The target is an elongation factor Tu-type domain-containing protein from Candidatus Poseidoniales: MNQIILGFSVEPNSEVKESLNQGDDSVTWIGGDIIYHIIDQFEEWKEKTKEDMDAAARENLVYPGKLLYLENHTFRNKGPAIVGMRVLGGRVHLGQRLMKLDGTPVGQVKSLRSRASEDLKEAKQGEEIAVAVMGPTVGRHIEELDEFYVDIPESHVPRLAKVELTELEKEILEDIVRLHRKDDHFWGRRHVG

The starting design is a 63-residue minibinder: QPPPFSWRAAYQFWRDLQRKFGLTGPAARERRRRARRERGEDDDDDDADLEAQDAELERRAQA

Modelled complex:
Amino acid sequence: MNQIILGFSVEPNSEVKESLNQGDDSVTWIGGDIIYHIIDQFEEWKEKTKEDMDAAARENLVYPGKLLYLENHTFRNKGPAIVGMRVLGGRVHLGQRLMKLDGTPVGQVKSLRSRASEDLKEAKQGEEIAVAVMGPTVGRHIEELDEFYVDIPESHVPRLAKVELTELEKEILEDIVRLHRKDDHFWGRRHVG
Amino acid sequence: QPPPFSWRAAYQFWRDLQRKFGLTGPAARERRRRARRERGEDDDDDDADLEAQDAELERRAQA
């Protein structure tokens, strides 16, 4: 079965064309010189995308965090919900997912703001923030005085064992791991892969 | 000590989110309608609820 890649407008690099013509890969050539240019651009894009993903993974180690949904801080109920929270321990970062203390998924942090209305990438223990959360509806999925964990990807747990955590961060991590292990005894023990 | 989040600050937060993510306007309404039809839900009820919520937030921010 041949597969066809679209896009035609410029002359491809002849060196790439010969290299790929000698290949025995699953990709079938159509369109000659223009296809080589597009394939060269696609390979460059793949390499840069892999580099960006690797860098983001190294930069985005998810630390444990615990948050409290504050009373009288419900500003929008959904789409996204906009509520006030306090970081009780650890930290929360833009883009992370939250779950209830029982492990029920809540949604994704789309944006964070300080009391001074400054956009934040991260909030730490003791900070009070406005959080835009995509997914939940107030009064249905979440309510005032609910507490949440930052949900940690399973592959991050062994890496967290190698970084310095505060005592409270260690307690929160242990609670998160225990919570997941109710359903998967080996959760957080697997090596990266 | 900074004060808690005000309704004015929350409204500004919402407006900035709308602009950043395209959460209102004809295209956003059509995206929501299409998603609701795929789920088999009523097209009009969710948009009305969102519009009422946004109007209330704006009203509170101006009080």

The site combines a loop, carrying H73, F75, R76 and K78, with strands that present I82, R113, A130 and A132. Binder F5 lies between target F75 and R115, while F13, on helix 1, covers the strands. Helix 3 offers acidic side chains to the loop's positive charges. Throughout, residues numbered 70 or above are the target's, and lower numbers are the binder's.

All structures and binding outcomes here are computed predictions, with no experiment behind them. Each candidate is built on the best design so far, the incumbent, and its mutations carry forward only if it takes over.

## Candidate 1

The mutations are F5->V, F21->L and L50->F. F5, in the N-terminal loop, contacts target H73, F75, S114, R115, I129 and A130; F21 grazes K110, and L50 rests on K78. According to the structural model, the set decreases binding.

V5 retains only F75 and A130, L21 has no stable partner, and F50 leaves K78. Valine is probably too small to replace the ring, though the other changes may contribute.

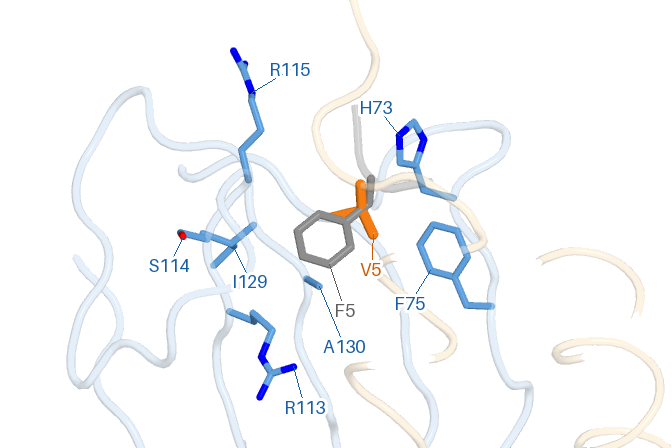
F5->V near target H73, F75 and A130, with the old side chain gray, the new one orange and target residues blue. Each close-up shows one of several predicted models, with close polar atoms joined by dashes; the text goes by what most predictions agree on, which may be fewer bonds.

## Candidate 2

F5->T alters the same ring, alongside Q12->R and L57->W, whose original residues brush target R113 and F75, respectively. After these mutations, the binder is predicted to hold on far more loosely than the incumbent.

No reliable pose emerges. Small, polar threonine plausibly cannot cover the surface that phenylalanine buries.

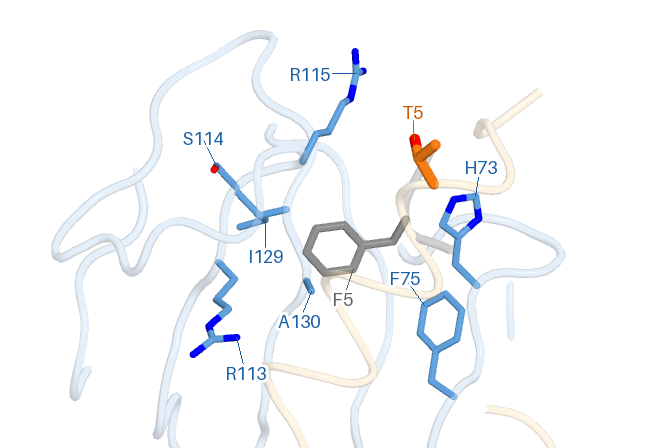
F5->T overlaid on the incumbent's pose, near target H73, F75 and R115.

## Candidate 3

L17->I changes a helix 1 residue lying against target I82, and L57->K a helix 3 residue at the edge of F75. Relative to the incumbent, the pair seems to strongly disfavor complex formation in the model.

The binder's placement is uncertain, so contacts offer no explanation. Lysine may be unwelcome beside an already basic loop.

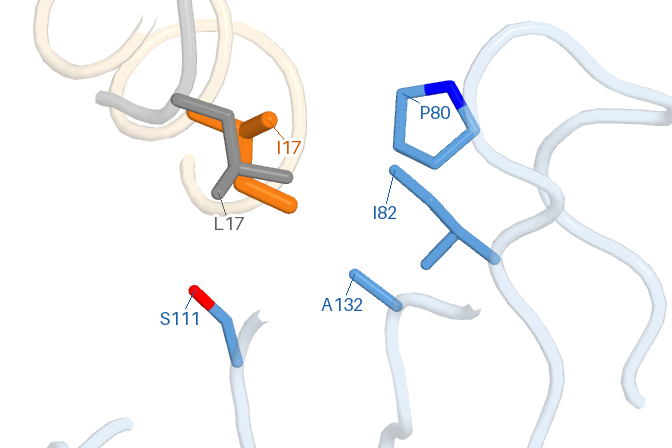
L17->I near target P80, I82 and A132.

## Candidate 4

W7->V and Q18->N both fall in helix 1, where W7 leans on target F75 and Q18 has no lasting contact. With both present, the binder's hold is expected to tighten, and this becomes the incumbent.

V7 only skims F75 and N18 stays free. However, binder P3 and F5 gain backbone hydrogen bonds to R115 and H73, respectively, and L57 settles onto F75. Removing the bulky indole may let its neighbors seat better.

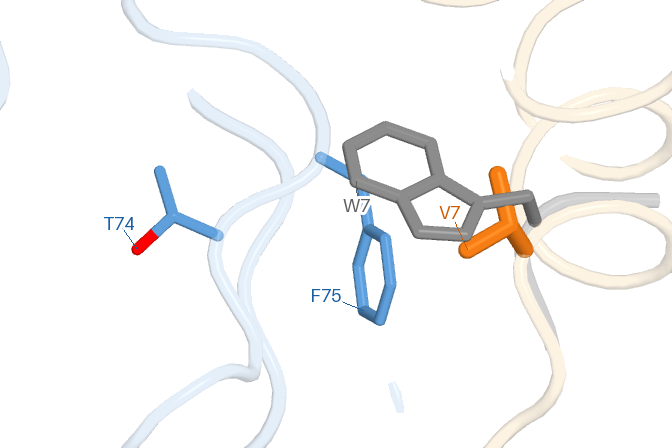
W7->V beside target T74 and F75.

## Candidate 5

L17->F enlarges the residue against target I82, and R60->I replaces an arginine hydrogen-bonded to the T74 backbone. For this variant, the modelled interface binds far worse.

There is no dependable pose to inspect. Crowding at position 17 and loss of the hydrogen bond are both possible causes.

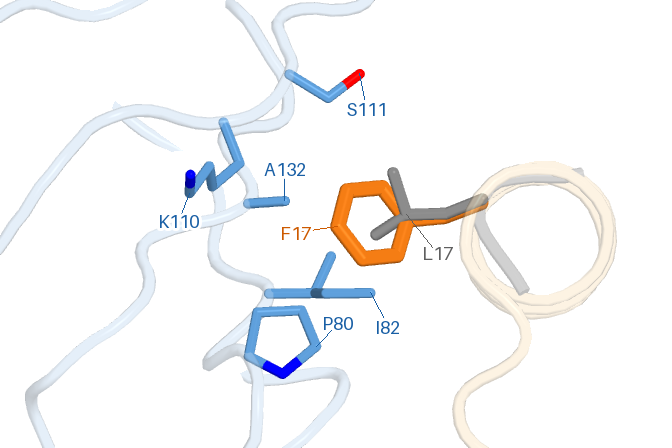
L17->F near target P80, I82 and K110.

## Candidate 6

P4->N, A10->R and R60->Q change residues touching target H73, F75 and T74, respectively. Swap them in and the design ends up a weaker binder in the prediction.

N4 adds a hydrogen bond to the N72 backbone and R10 keeps F75, but Q60 disengages and F5 loses its bond to H73. Binder R32 and R36 also approach target R76 and K78, suggesting charge repulsion.

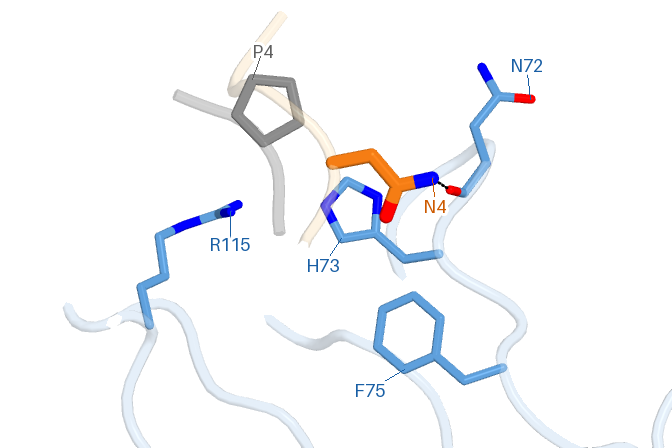
P4->N near target N72, H73 and R115.

## Candidate 7

Here P4->V comes with D44->E and D49->E. P4 rests on target H73, D44 has no regular partner, and D49 forms a salt bridge with K78. The structural model has binding increase, making this the incumbent.

V4 makes a backbone hydrogen bond to H73 and reaches R115 and E128, although P3 loses its bond to R115. E49 keeps the salt bridge and adds packing against K78, while E44 stays free. Replacing proline frees a backbone NH and relaxes the loop, which may help, as may glutamate's longer reach.

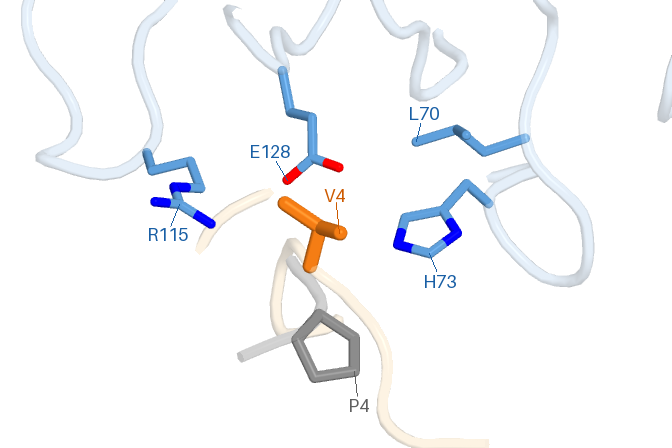
P4->V among target H73, R115 and E128.

## Candidate 8

In helix 3, L50->H replaces a leucine against target K78, and D54->Y the salt-bridge partner of R76. After both, the binder is predicted to grip far more loosely than the incumbent.

The model cannot place it with confidence. Losing an acid and an aliphatic contact probably suits the basic loop poorly.

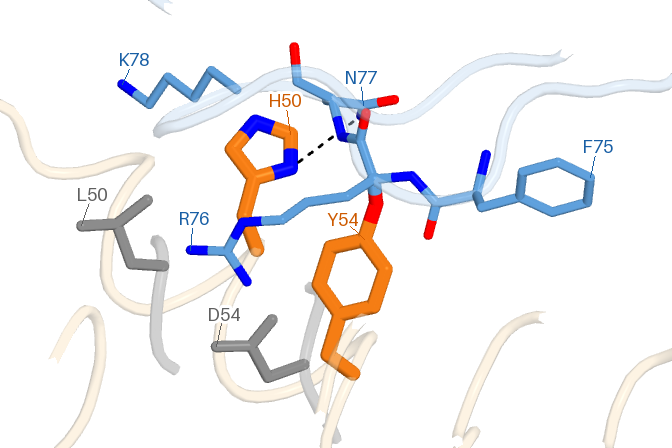
L50->H and D54->Y by target R76, N77 and K78.

## Candidate 9

This candidate carries F5->Q, D46->L and R60->G. F5 has extensive contacts, D46 pairs with target K78, and R60 now just brushes T74 and F75. Compared with the incumbent, the trio appears to heavily disfavor the computed complex.

No trustworthy pose results. Losing the F5 ring is the natural suspect, as with valine and threonine, but it is never tested alone.

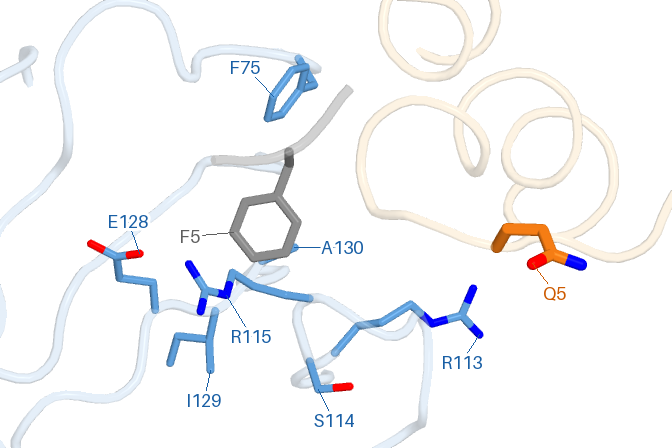
F5->Q overlaid on the incumbent's pose, near target F75, R115 and I129.

## Candidate 10

E49->A removes the acid paired with target K78, and L57->W enlarges a residue against F75. With these in place, the predicted hold loosens greatly.

A49 makes no lasting contact. W57 still meets F75, but binder F5 comes away from H73. The lost salt bridge and a nudge from the larger ring could both matter.

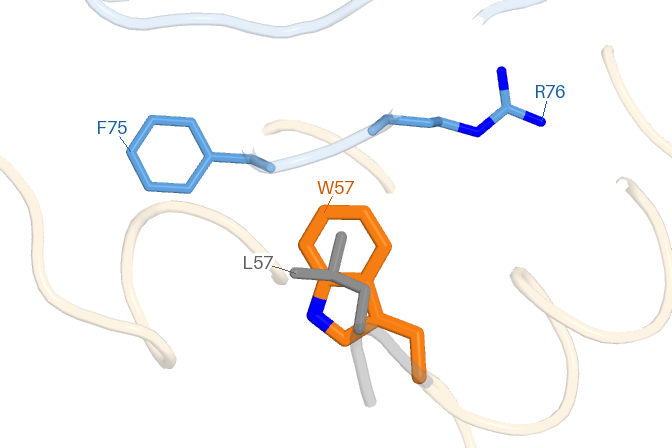
L57->W beside target F75 and R76.

## Candidate 11

W14->E and L17->W alter helix 1, where W14 lies across target R76 and I82, and L17 now touches P80. This variant's interface binds far worse in the model.

Its pose is unresolved. Glutamate would presumably cover hydrophobic I82 poorly, and tryptophan may be too large for position 17.

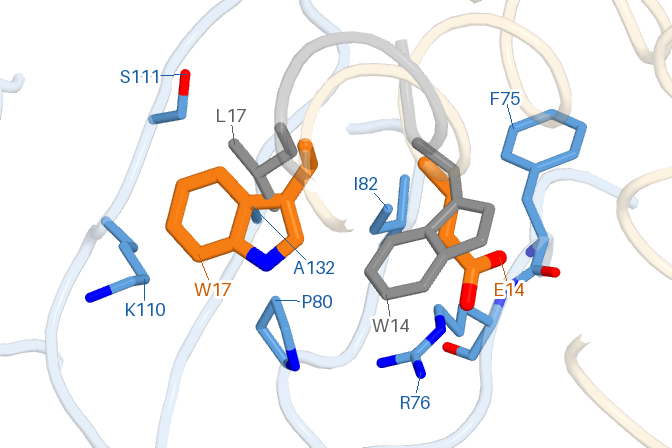
W14->E and L17->W overlaid on the incumbent's pose, near target R76, P80 and I82.

## Candidate 12

The mutations are Q12->E, Q53->N and L57->E. Q12 grazes target R113, Q53 lies on R76 and hydrogen-bonds to the N77 and K78 backbone, and L57 covers F75. Swap these in and the expected result is a much weaker binder.

E57 gains a salt bridge to R76 but gives up F75, N53 loses contact, and E12 remains marginal. Asparagine is probably too short to reach the loop backbone.

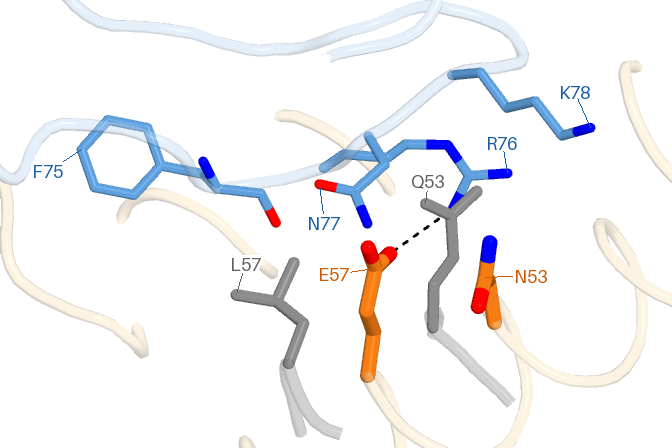
Q53->N and L57->E along target F75, R76, N77 and K78.

## Candidate 13

V4->A trims the residue touching target H73, R115 and E128, while F13->W enlarges the ring spanning I82, R113 and A132. According to the model, binding decreases sharply.

W13 keeps its contacts, adding L112 and a hydrogen bond to S111, whereas A4 scarcely reaches H73. The loss at position 4 may dominate, though extra contacts do not prove that tryptophan fits.

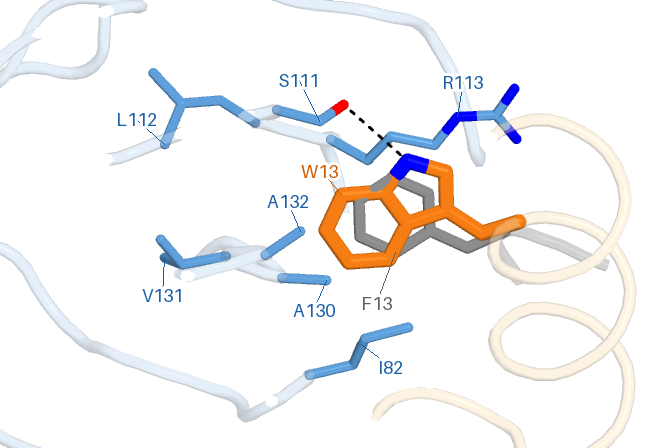
F13->W over target I82, S111, R113 and A132.

## Candidate 14

V4->Q changes that same valine, and A10->V enlarges an alanine facing target F75. Afterwards, the modelled binder holds on much more loosely than the incumbent.

V10 still touches F75, but Q4 merely skims R115, and both backbone bonds to H73 vanish. Either mutation could be unseating the N-terminal loop.

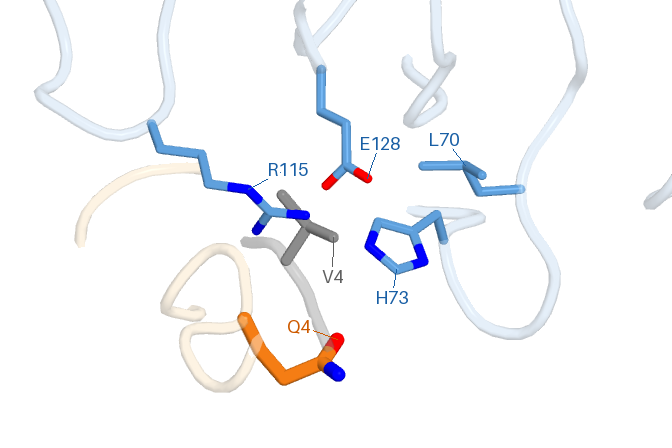
V4->Q near target H73, R115 and E128.

## Candidate 15

L17->V shortens the residue on target P80, and D46->E lengthens an acid paired with K78. Relative to the incumbent, the pair is predicted to favor complex formation, and this candidate takes over.

V17 now meets A132, binder F13 adds L112, and binder L23 picks up P80. E46 loses the salt bridge. The smaller valine may let helix 1 settle onto the strands, consistent with the poorer predictions for candidates carrying isoleucine, phenylalanine or tryptophan there.

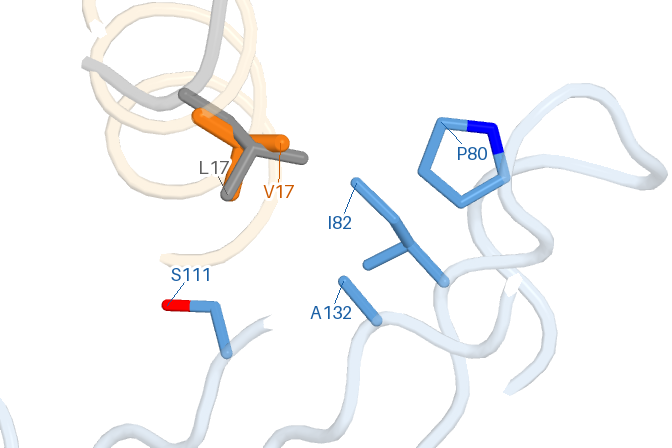
L17->V near target P80, I82 and A132.

## Candidate 16

F13->L replaces the ring on the strands, while E49->Q and D54->S neutralize the partners of target K78 and R76. Swap them in and the design is computed to be a far weaker binder.

L13 touches the same residues as before, but Q49 disengages and S54 offers R76 only a hydrogen bond. Losing both salt bridges is a likely cause, although binder F5 also loses its bond to H73.

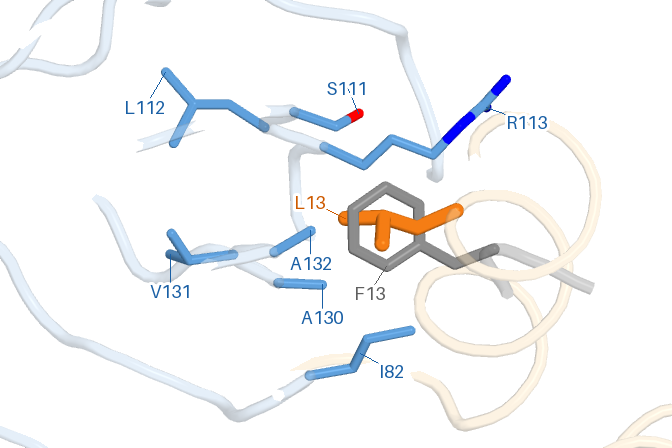
F13->L over target I82, R113 and A132.

## What the target wants

The best design is candidate 15, predicted to bind far better than the start: QPPVFSVRAAYQFWRDVNRKFGLTGPAARERRRRARRERGEDDEDEDAELEAQDAELERRAQA

It carries P4->V, W7->V, L17->V, Q18->N, D44->E, D46->E and D49->E.

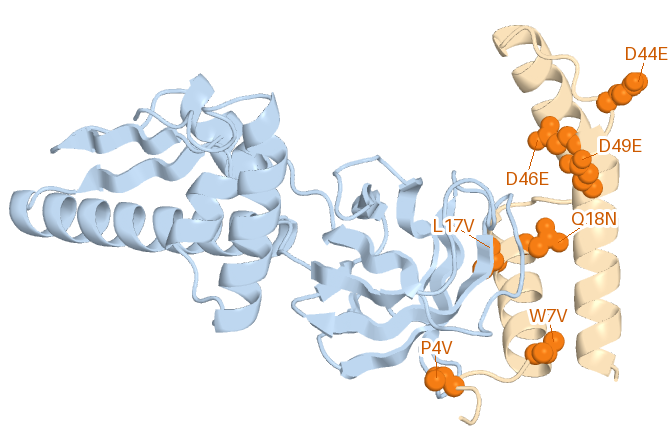
The final complex, with the target pale blue, the binder pale orange and side chains that differ from the start as orange spheres.

Mutations always come in groups here, so preferences at single positions are inferences. The predictions favor valine at binder position 4 and phenylalanine at 5, both with backbone hydrogen bonds to target H73. On helix 1, they favor aromatic F13 and W14 over I82, compact residues at 7, 10 and 17, and retain the untested D16 salt bridge to R113. On helix 3, they favor acids at 49 and 54 for K78 and R76, a glutamine at 53 that reaches the loop backbone, and leucines at 50 and 57 against K78 and F75.

The predictions argue against small or polar replacements for F5, bulk at 17, charge or tryptophan at 57, and neutralizing E49 or D54.